# Shaping an antibody against a metal-sulfur cluster assembly factor

Our target is a metal-sulfur cluster assembly factor from Actinomycetota. The site lies mainly near its C-terminus, where helices and loops present a mix of charged and hydrophobic side chains.

Here is the target: MTVVDQDDIREAMKQVDDPELGINVVDLGLLYEVRVDEGTGKVDLDMTLTSMGCPLTDQIIADVRKFVEPLDGVTAVDVNWVWDPPWGPDKMTDDGKLMMKVMGYG

And here is our starting antibody Fv: VH: EVQLVQSGAEVKKPGSSVKVSCKASGGTISNYYISWVRQAPGQGLEWMGAIIPFVDKTNYAQKFQGRVTITADESTSTAYMELSSLRSEDTAVYYCARFTWHFDYFDYWGQGTLVTVSS VL: NFMLTQPHSVSESPGKTVTISCTRSSGSSVSYYIQWYQQRPGSAPTTVIYEDTKRLSGVPDRFSGSIDSSSNSASLTISGLKTEDEADYYCQSYDYFSPVDIFGGGTKLTVL

This is the structural model for those sequences.
């Protein structure tokens, strides 16, 4: 039986972009926690957004399923939206910060 | 031990332009951001704009849009700030400053360049 | 974009402790990194604190930075005040959504 690796899930999540910013959710620091039920292969993701008013959460969920459900050992994936702690730019990786700064530059 | 060395003080007439240089000695500007910050007499620090030299991209404060041009020459490790249509209220000390690759703080500041605009 | 508000001036006696506040004006948390710069009269600013709490190399450990998310504020604390600490102090942050660098109005520290 294949054990689901949290690092494989985090790597797959780098393919999931915030559709407004065009930057992946891992570099934006939007993925707070990955939980795997080893007995069932169910994956729970605690995720947030750069603002609570994002209208595109269904697109993000669809992309999460697209890239995570095919992973070996995964039987289901759910996104749990969390707002505490609130997101801030300090959650971003160095690559995320670079992408955000360059996006504003002409 | 990077140092940012700026060009000397200038006295300008209203309506003219000024171009201030900022040379990195002991290092490079290629993979860093160069920001320009000014300080009018007795006033606080005011961000004017910045350049990311390795992608040749700039960002300007809205107040200065259309009057400021920031450029960089990577071969000489020098950034430039040009401010046009000068007014008396543009009298200030102009600083260049370098961001780290973390992009969250200025690690080196130039010594400042006094630009005086008077008739 | 947001504003950073500092007191115009603070004063304290040598050997005592002073705290300089930096409050963000809008409802977003102070989760953005805050930097602190010292500027002595006639001199360029120098970096004291970066990324909320980290001292730049060569800065005495009597300088410390902190944040308080509940009050949307950051603080620079200087203990064991010395007369050479008399300077203007600026907080700074980056607004990723504008995007711009934002400075506080500055605080004049007087050591009496």
């Amino acid at each position: 039986m294949t054990v689901v690796d949290q690092d494989d899930i985090r790597e797959a999540m780098k393919q999931v972009d915030d559709p407004e910013l065009g930057i992946n959710v891992v570099d934006l620091g939007l993925l707070y926690e990955v939980r795997v039920d080893e007995g069932t292969g169910k994956v729970d993701l605690d995720m947030t957004l750069t603002s609570m008013g994002c209208p595109l959460t269904d697109q993000i969920i669809a992309d999460v399923r697209k890239f995570v459900e095919p992973l070996d050992g995964v039987t289901a994936v759910d996104v749990n939206w969390v707002w505490d702690p609130p997101w801030g730019p300090d959650k971003m990786t160095d690559d995320g910060k670079l992408m955000m700064k360059v996006m504003g530059y002409g | 031990e990077v140092q940012l060395v700026q060009s000397g003080a200038e006295v300008k007439k209203p309506g003219s332009s000024v171009k201030v240089s900022c040379k990195a000695s002991g290092g490079t500007i290629s993979n860093y951001y160069i920001s320009w910050v000014r300080q009018a007499p007795g006033q606080g620090l005011e961000w004017m704009g910045a350049i990311i030299p390795f992608v040749d991209k700039t960002n300007y404060a809205q107040k200065f849009q259309g009057r400021v041009t920031i450029t960089a020459d990577e071969s000489t490790s020098t950034a430039y700030m040009e401010l046009s249509s000068l007014r008396s209220e543009d009298t200030a000390v102009y600083y260049c400053a370098r961001f780290t690759w973390h992009f969250d703080y200025f690690d080196y500041w130039g010594q400042g360049t006094l630009v005086t605009v008077s008739s | 974009n947001f504003m950073l508000t500092q007191p115009h001036s603070v004063s304290e006696s040598p050997g005592k402790t002073v705290t300089i506040s930096c409050t963000r004006s809008s409802g977003s948390s102070v989760s953005y990194y805050i930097q602190w710069y010292q500027q002595r009269p006639g001199s360029a600013p120098t970096t004291v604190i970066y990324e909320d709490t980290k001292r730049l190399s060569g800065v005495p450990d009597r300088f410390s930075g902190s944040i308080d998310s509940s009050s949307n504020s950051a603080s620079l604390t200087i203990s064991g005040l010395k007369t050479e600490d008399e300077a203007d102090y600026y907080c700074q942050s980056y607004d990723y959504f504008s995007p711009v660098d934002i400075f506080g109005g500055g605080t004049k520290l007087t050591v009496l």

Every structure we discuss comes from a model, and every effect on binding is computed from those structures rather than measured.

Antibody residues carry H: for the heavy chain or L: for the light chain, while target residues have no prefix. Numbering runs sequentially along each chain. Each mutant is built on, and compared with, the best design so far, which we call the reference.

## F to G at position H:103 and D to L at position H:104

With this pair, predicted affinity falls sharply. In the reference's CDR-H3, H:F103 makes a backbone hydrogen bond to K101, and H:D104 forms a salt bridge with K97. The mutant cannot be placed reliably. Glycine may loosen the loop, and leucine removes the charge, but we cannot separate their effects.

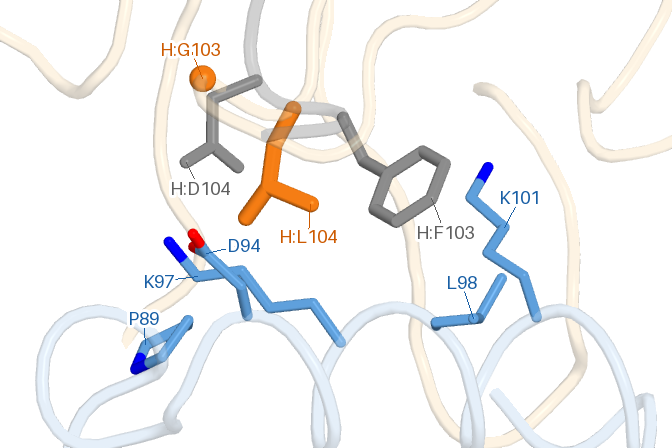
F to G at H:103 and D to L at H:104 near K97 and K101, with old side chains gray, new ones orange and target residues blue. The close-ups each come from a single predicted structure, whose polar contacts are dashed; some don't hold up in repeat predictions, and the text doesn't count them.

## K to Q at position H:57 and Y to R at position L:32

This mutant underperforms in silico. Beforehand, H:K57 lies against Y105 and G106, and L:Y32 against P89. Afterwards, the binding geometry is uncertain. Aromatic rings pair well with proline, so losing the tyrosine may matter, though either substitution could be responsible.

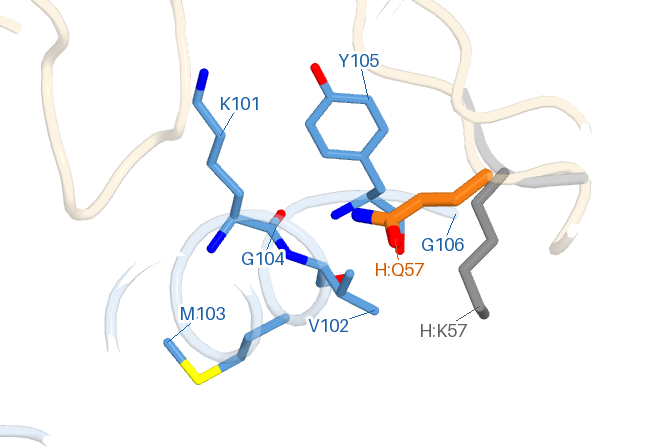
K to Q at H:57, overlaid on the reference pose near Y105 and G106.

## H to T at position H:102

Threonine leaves predicted affinity essentially unchanged, so we keep the reference. Histidine touches D94 and hydrogen-bonds to it, while threonine keeps only the touch. That bond therefore looks dispensable.

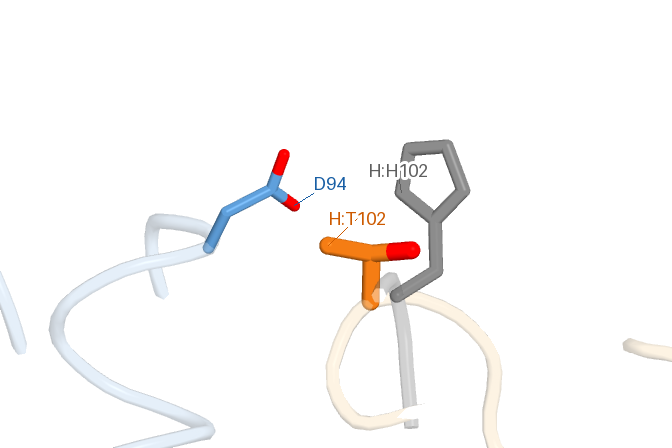
H to T at H:102 beside D94.

## D to R at position H:104 and Y to L at position L:94

Together, these are predicted to diminish binding severely. The reference pairs H:D104 with K97 and rests L:Y94 on K101; the mutant has no dependable pose. Arginine could repel the lysine, and losing the ring may add to the cost.

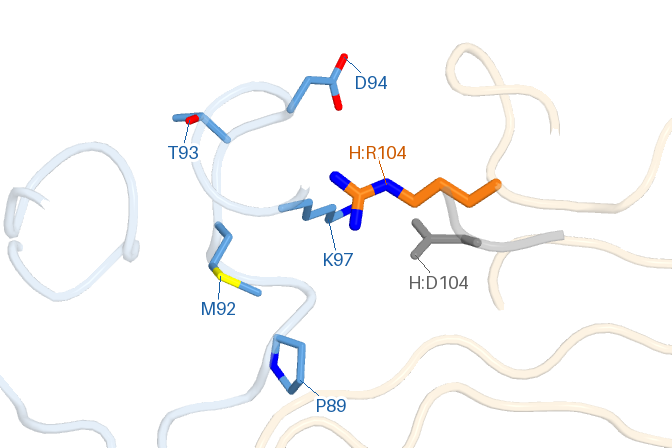
D to R at H:104, overlaid on the reference pose near D94 and K97.

## A to T at position H:50

Predicted affinity falls with threonine. The alanine, in CDR-H2, sits against Y105, and the model cannot settle on a placement once it is replaced. Perhaps a branched, polar side chain does not fit there.

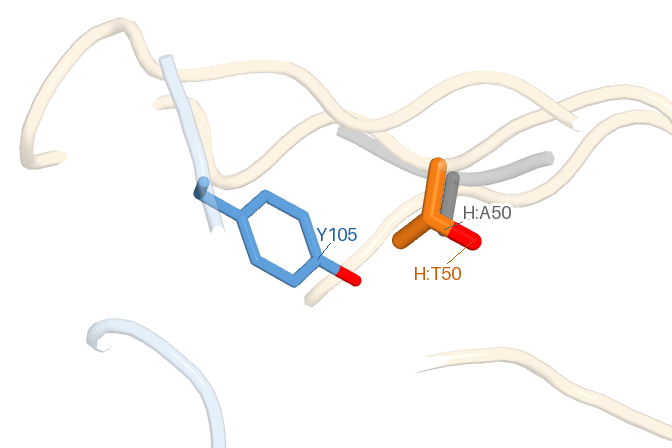
A to T at H:50 beside Y105.

## D to Q at position H:104

This single substitution underperforms badly in silico. Glutamine is polar but cannot reproduce the salt bridge to K97, and no trustworthy pose emerges. Taken with the leucine and arginine mutants, this suggests that the negative charge matters.

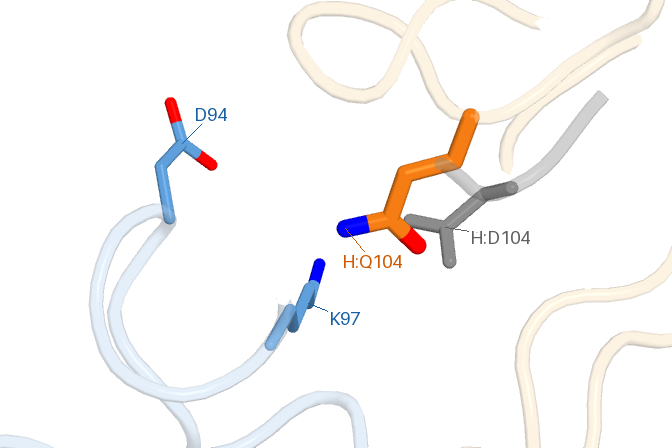
D to Q at H:104, overlaid on the reference pose near D94 and K97.

## I to W at position H:52 and P to S at position L:99

Here predicted affinity falls steeply. In the reference, H:I52 nestles against V102 and Y105, and L:P99 meets G104. The new contacts are unclear. Tryptophan might crowd the site, or serine might relax CDR-L3.

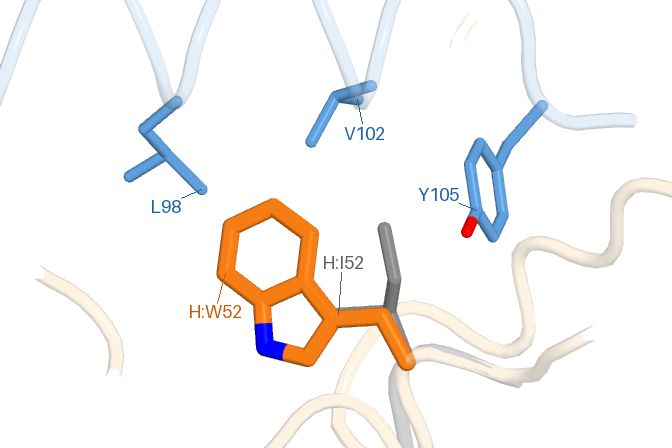
I to W at H:52, overlaid on the reference pose near L98, V102 and Y105.

## S to G at position L:31

Glycine is predicted to boost binding, and this mutant becomes the reference. Serine, in CDR-L1, only grazes the stretch from W87 to D90, whereas glycine makes a backbone-to-backbone hydrogen bond with D90. Removing the side chain plausibly lets the main chain approach. Elsewhere, H:N59 gains contact with G104.

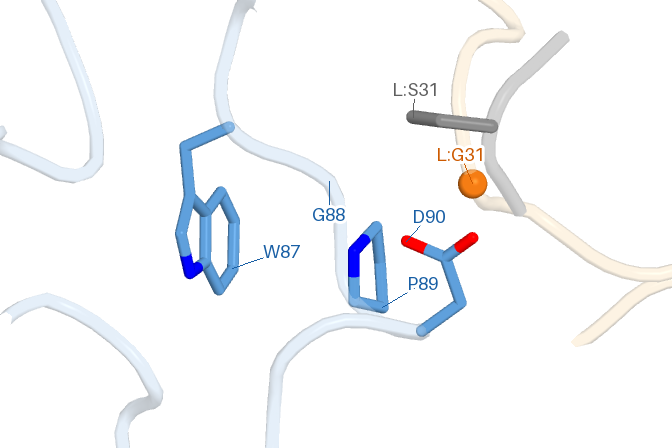
S to G at L:31 beside W87, G88, P89 and D90.

## D to T at position H:56 and Y to T at position L:32

The two threonines underperform by a wide margin in silico. H:D56 only brushes G106, while L:Y32 leans on P89, and the mutant has no convincing placement. Both mutants that replace this tyrosine fare poorly, which hints that the ring matters, but neither isolates it.

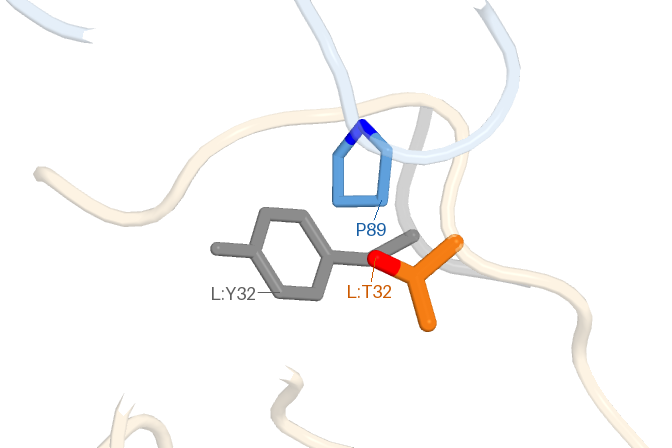
Y to T at L:32 beside P89.

## W to L at position H:101 and F to T at position H:103

Predicted affinity rises, and we carry both substitutions forward. Leucine keeps tryptophan's contact with L98 and adds packing and a backbone hydrogen bond to K101. Threonine preserves phenylalanine's backbone bond to that lysine.

The pose also shifts. H:F54 and H:V55 reach V102, H:I52 trades Y105 for K101, H:A50 leaves Y105, and H:Y33 leaves K101. A slimmer CDR-H3 may let the antibody reseat, though the credit belongs to the pair.

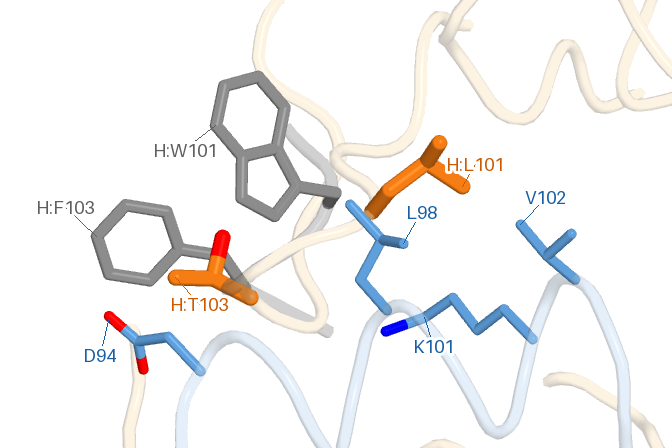
W to L at H:101 and F to T at H:103 near L98 and K101.

## V to S at position H:55 and Y to I at position L:96

This combination is predicted to diminish binding. Serine gives up valine's hold on V102. Tyrosine spans P89, M92, K97 and M100, whereas isoleucine reaches L21 and M100. The pose moves, restoring heavy-chain contacts with Y105 at the expense of some with K101 and V102. Lost packing at either position could explain the result.

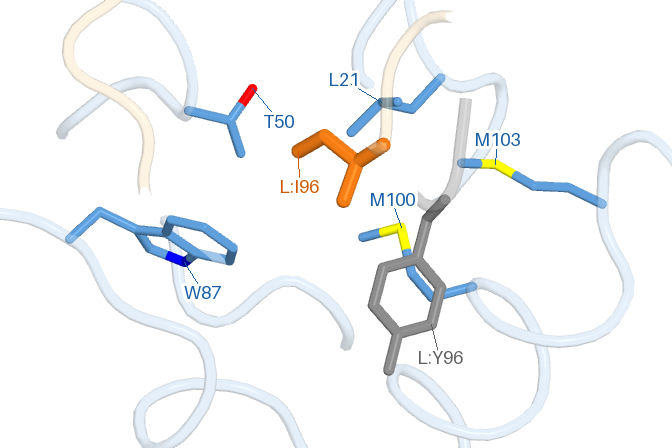
Y to I at L:96 near L21 and M100, with the old binder overlaid on the new pose.

## H to T at position H:102 and P to Q at position L:99

This mutant outperforms the reference in silico and replaces it. H:T102 keeps histidine's contact with D94 but not with L98. Where proline rests on Y105 and G106, L:Q99 hydrogen-bonds to the backbone of M100, K101 and M103, a natural job for an amide. Meanwhile, L:F97 gains L21, H:K57 swaps its hydrogen bonds for contact with V102, and H:L101 loses its packing against K101.

Glutamine is the likelier contributor, since the threonine alone makes little difference, although that comparison uses an earlier reference.

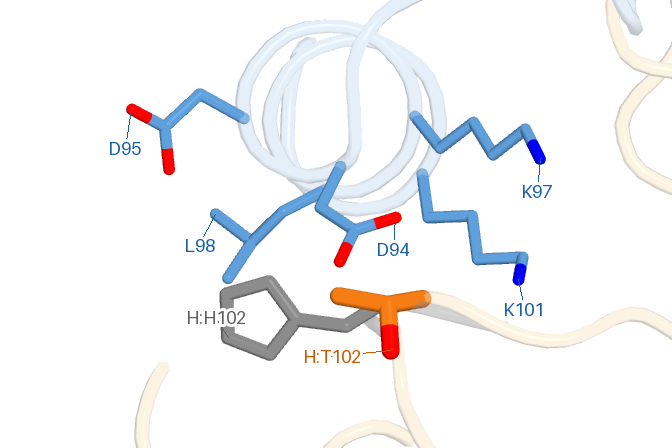
H to T at H:102 near D94 and L98.

## V to I at position L:30

Predicted affinity holds about level, and the reference stays. Both side chains touch P86, so the extra carbon apparently adds little.

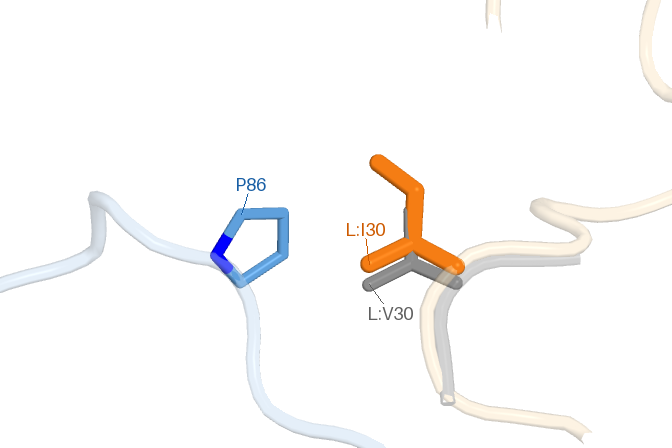
V to I at L:30 beside P86.

## V to I at position L:30 and F to I at position L:97

With both isoleucines, predicted affinity falls. Position L:30 still meets P86. L:F97 fits among L21, T50, W87 and M100, but isoleucine merely skims M100 and Y105. L:Q99 also loses its bond to M103, although L:Y32 gains G88. Because the L:30 substitution is neutral alone, the missing ring is the probable cause.

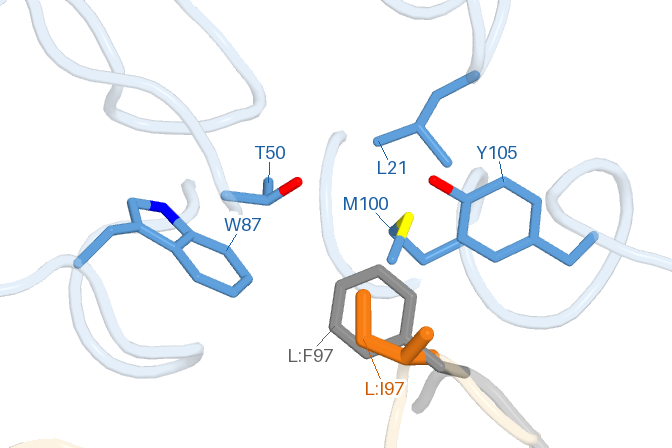
F to I at L:97 near L21, T50, W87 and M100.

## F to R at position L:97

Arginine is predicted to diminish binding greatly. It abandons phenylalanine's largely hydrophobic patch for Y105, and L:Q99 again loses M103. This patch seems to want a broad nonpolar ring: isoleucine falls short, and a charged side chain suits it even less.

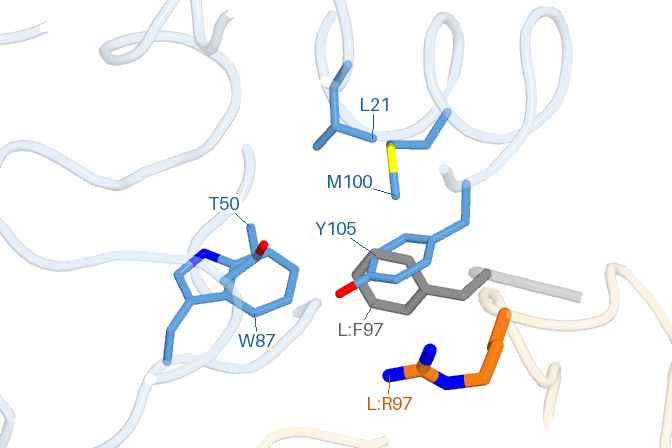
F to R at L:97 near L21, W87, M100 and Y105.

## F to D at position H:99 and L to I at position H:101

This pair roughly ties in silico, so neither substitution is kept. Aspartate loses most of phenylalanine's contact with K101. Isoleucine retains L98 and the backbone bond while adding packing against K101, and H:I52 loses V102. The gains and losses may cancel.

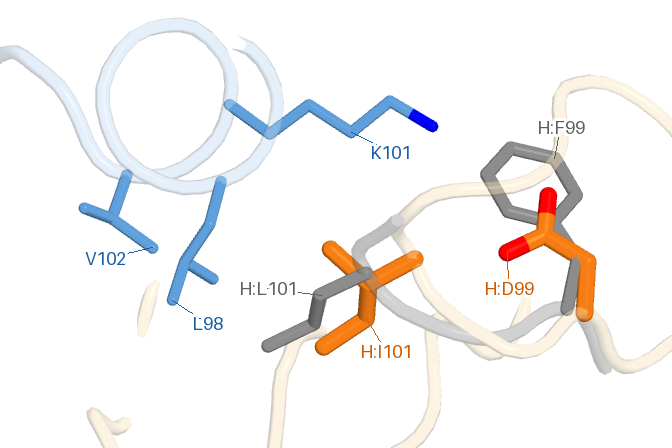
F to D at H:99 and L to I at H:101 near L98, K101 and V102.

## F to I at position H:54 and T to I at position H:102

Predicted affinity hardly moves, and the reference stands. Position H:54 loses its contact with V102, while H:102 still touches D94. The contacts do not explain why that loss costs so little.

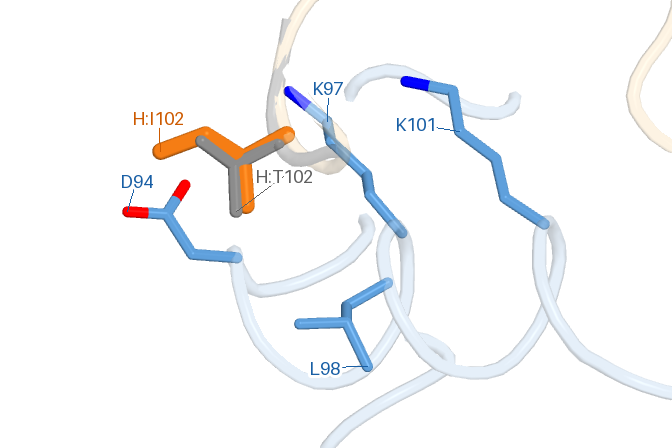
T to I at H:102 near D94, K97 and L98.

## What this target wants from a binder

The best design carries S to G at L:31, W to L at H:101, H to T at H:102, F to T at H:103 and P to Q at L:99. It far outperforms the start in silico, with moderate confidence in its modelled interface.

Here is its sequence: VH: EVQLVQSGAEVKKPGSSVKVSCKASGGTISNYYISWVRQAPGQGLEWMGAIIPFVDKTNYAQKFQGRVTITADESTSTAYMELSSLRSEDTAVYYCARFTLTTDYFDYWGQGTLVTVSS VL: NFMLTQPHSVSESPGKTVTISCTRSSGSSVGYYIQWYQQRPGSAPTTVIYEDTKRLSGVPDRFSGSIDSSSNSASLTISGLKTEDEADYYCQSYDYFSQVDIFGGGTKLTVL

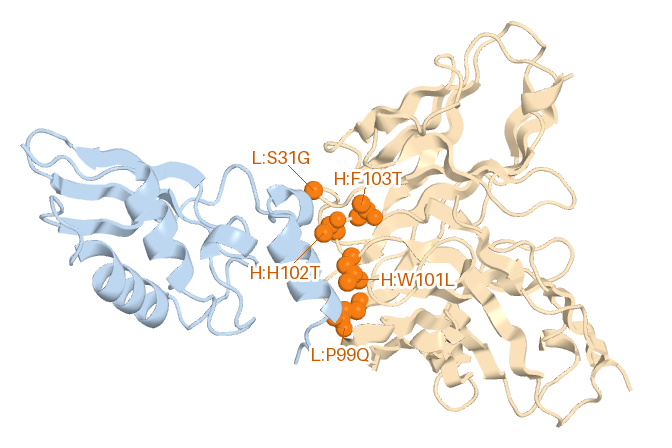
The final complex, with the target pale blue, the binder pale orange and side chains that differ from the start as orange spheres.

On the light chain, the predictions favor an aromatic ring at L:97 against L21, T50, W87 and M100, and glycine at L:31 beside the D90 backbone. Paired substitutions also support glutamine at L:99 for bonding to the target backbone, and tyrosines at L:32 and L:96 around P89.

On the heavy chain, they favor an acid at H:104, which pairs with K97 at the start and K101 in the final design. They prefer leucine and threonine together over large aromatics at H:101 and H:103. Hydrophobic CDR-H2 residues cover V102, while H:102, like L:30, tolerates some variation.

Above all, the predictions argue against removing the charge at H:104 or putting arginine at L:97. Less certainly, they also discourage extra bulk at H:50 and H:52, at least in the starting pose.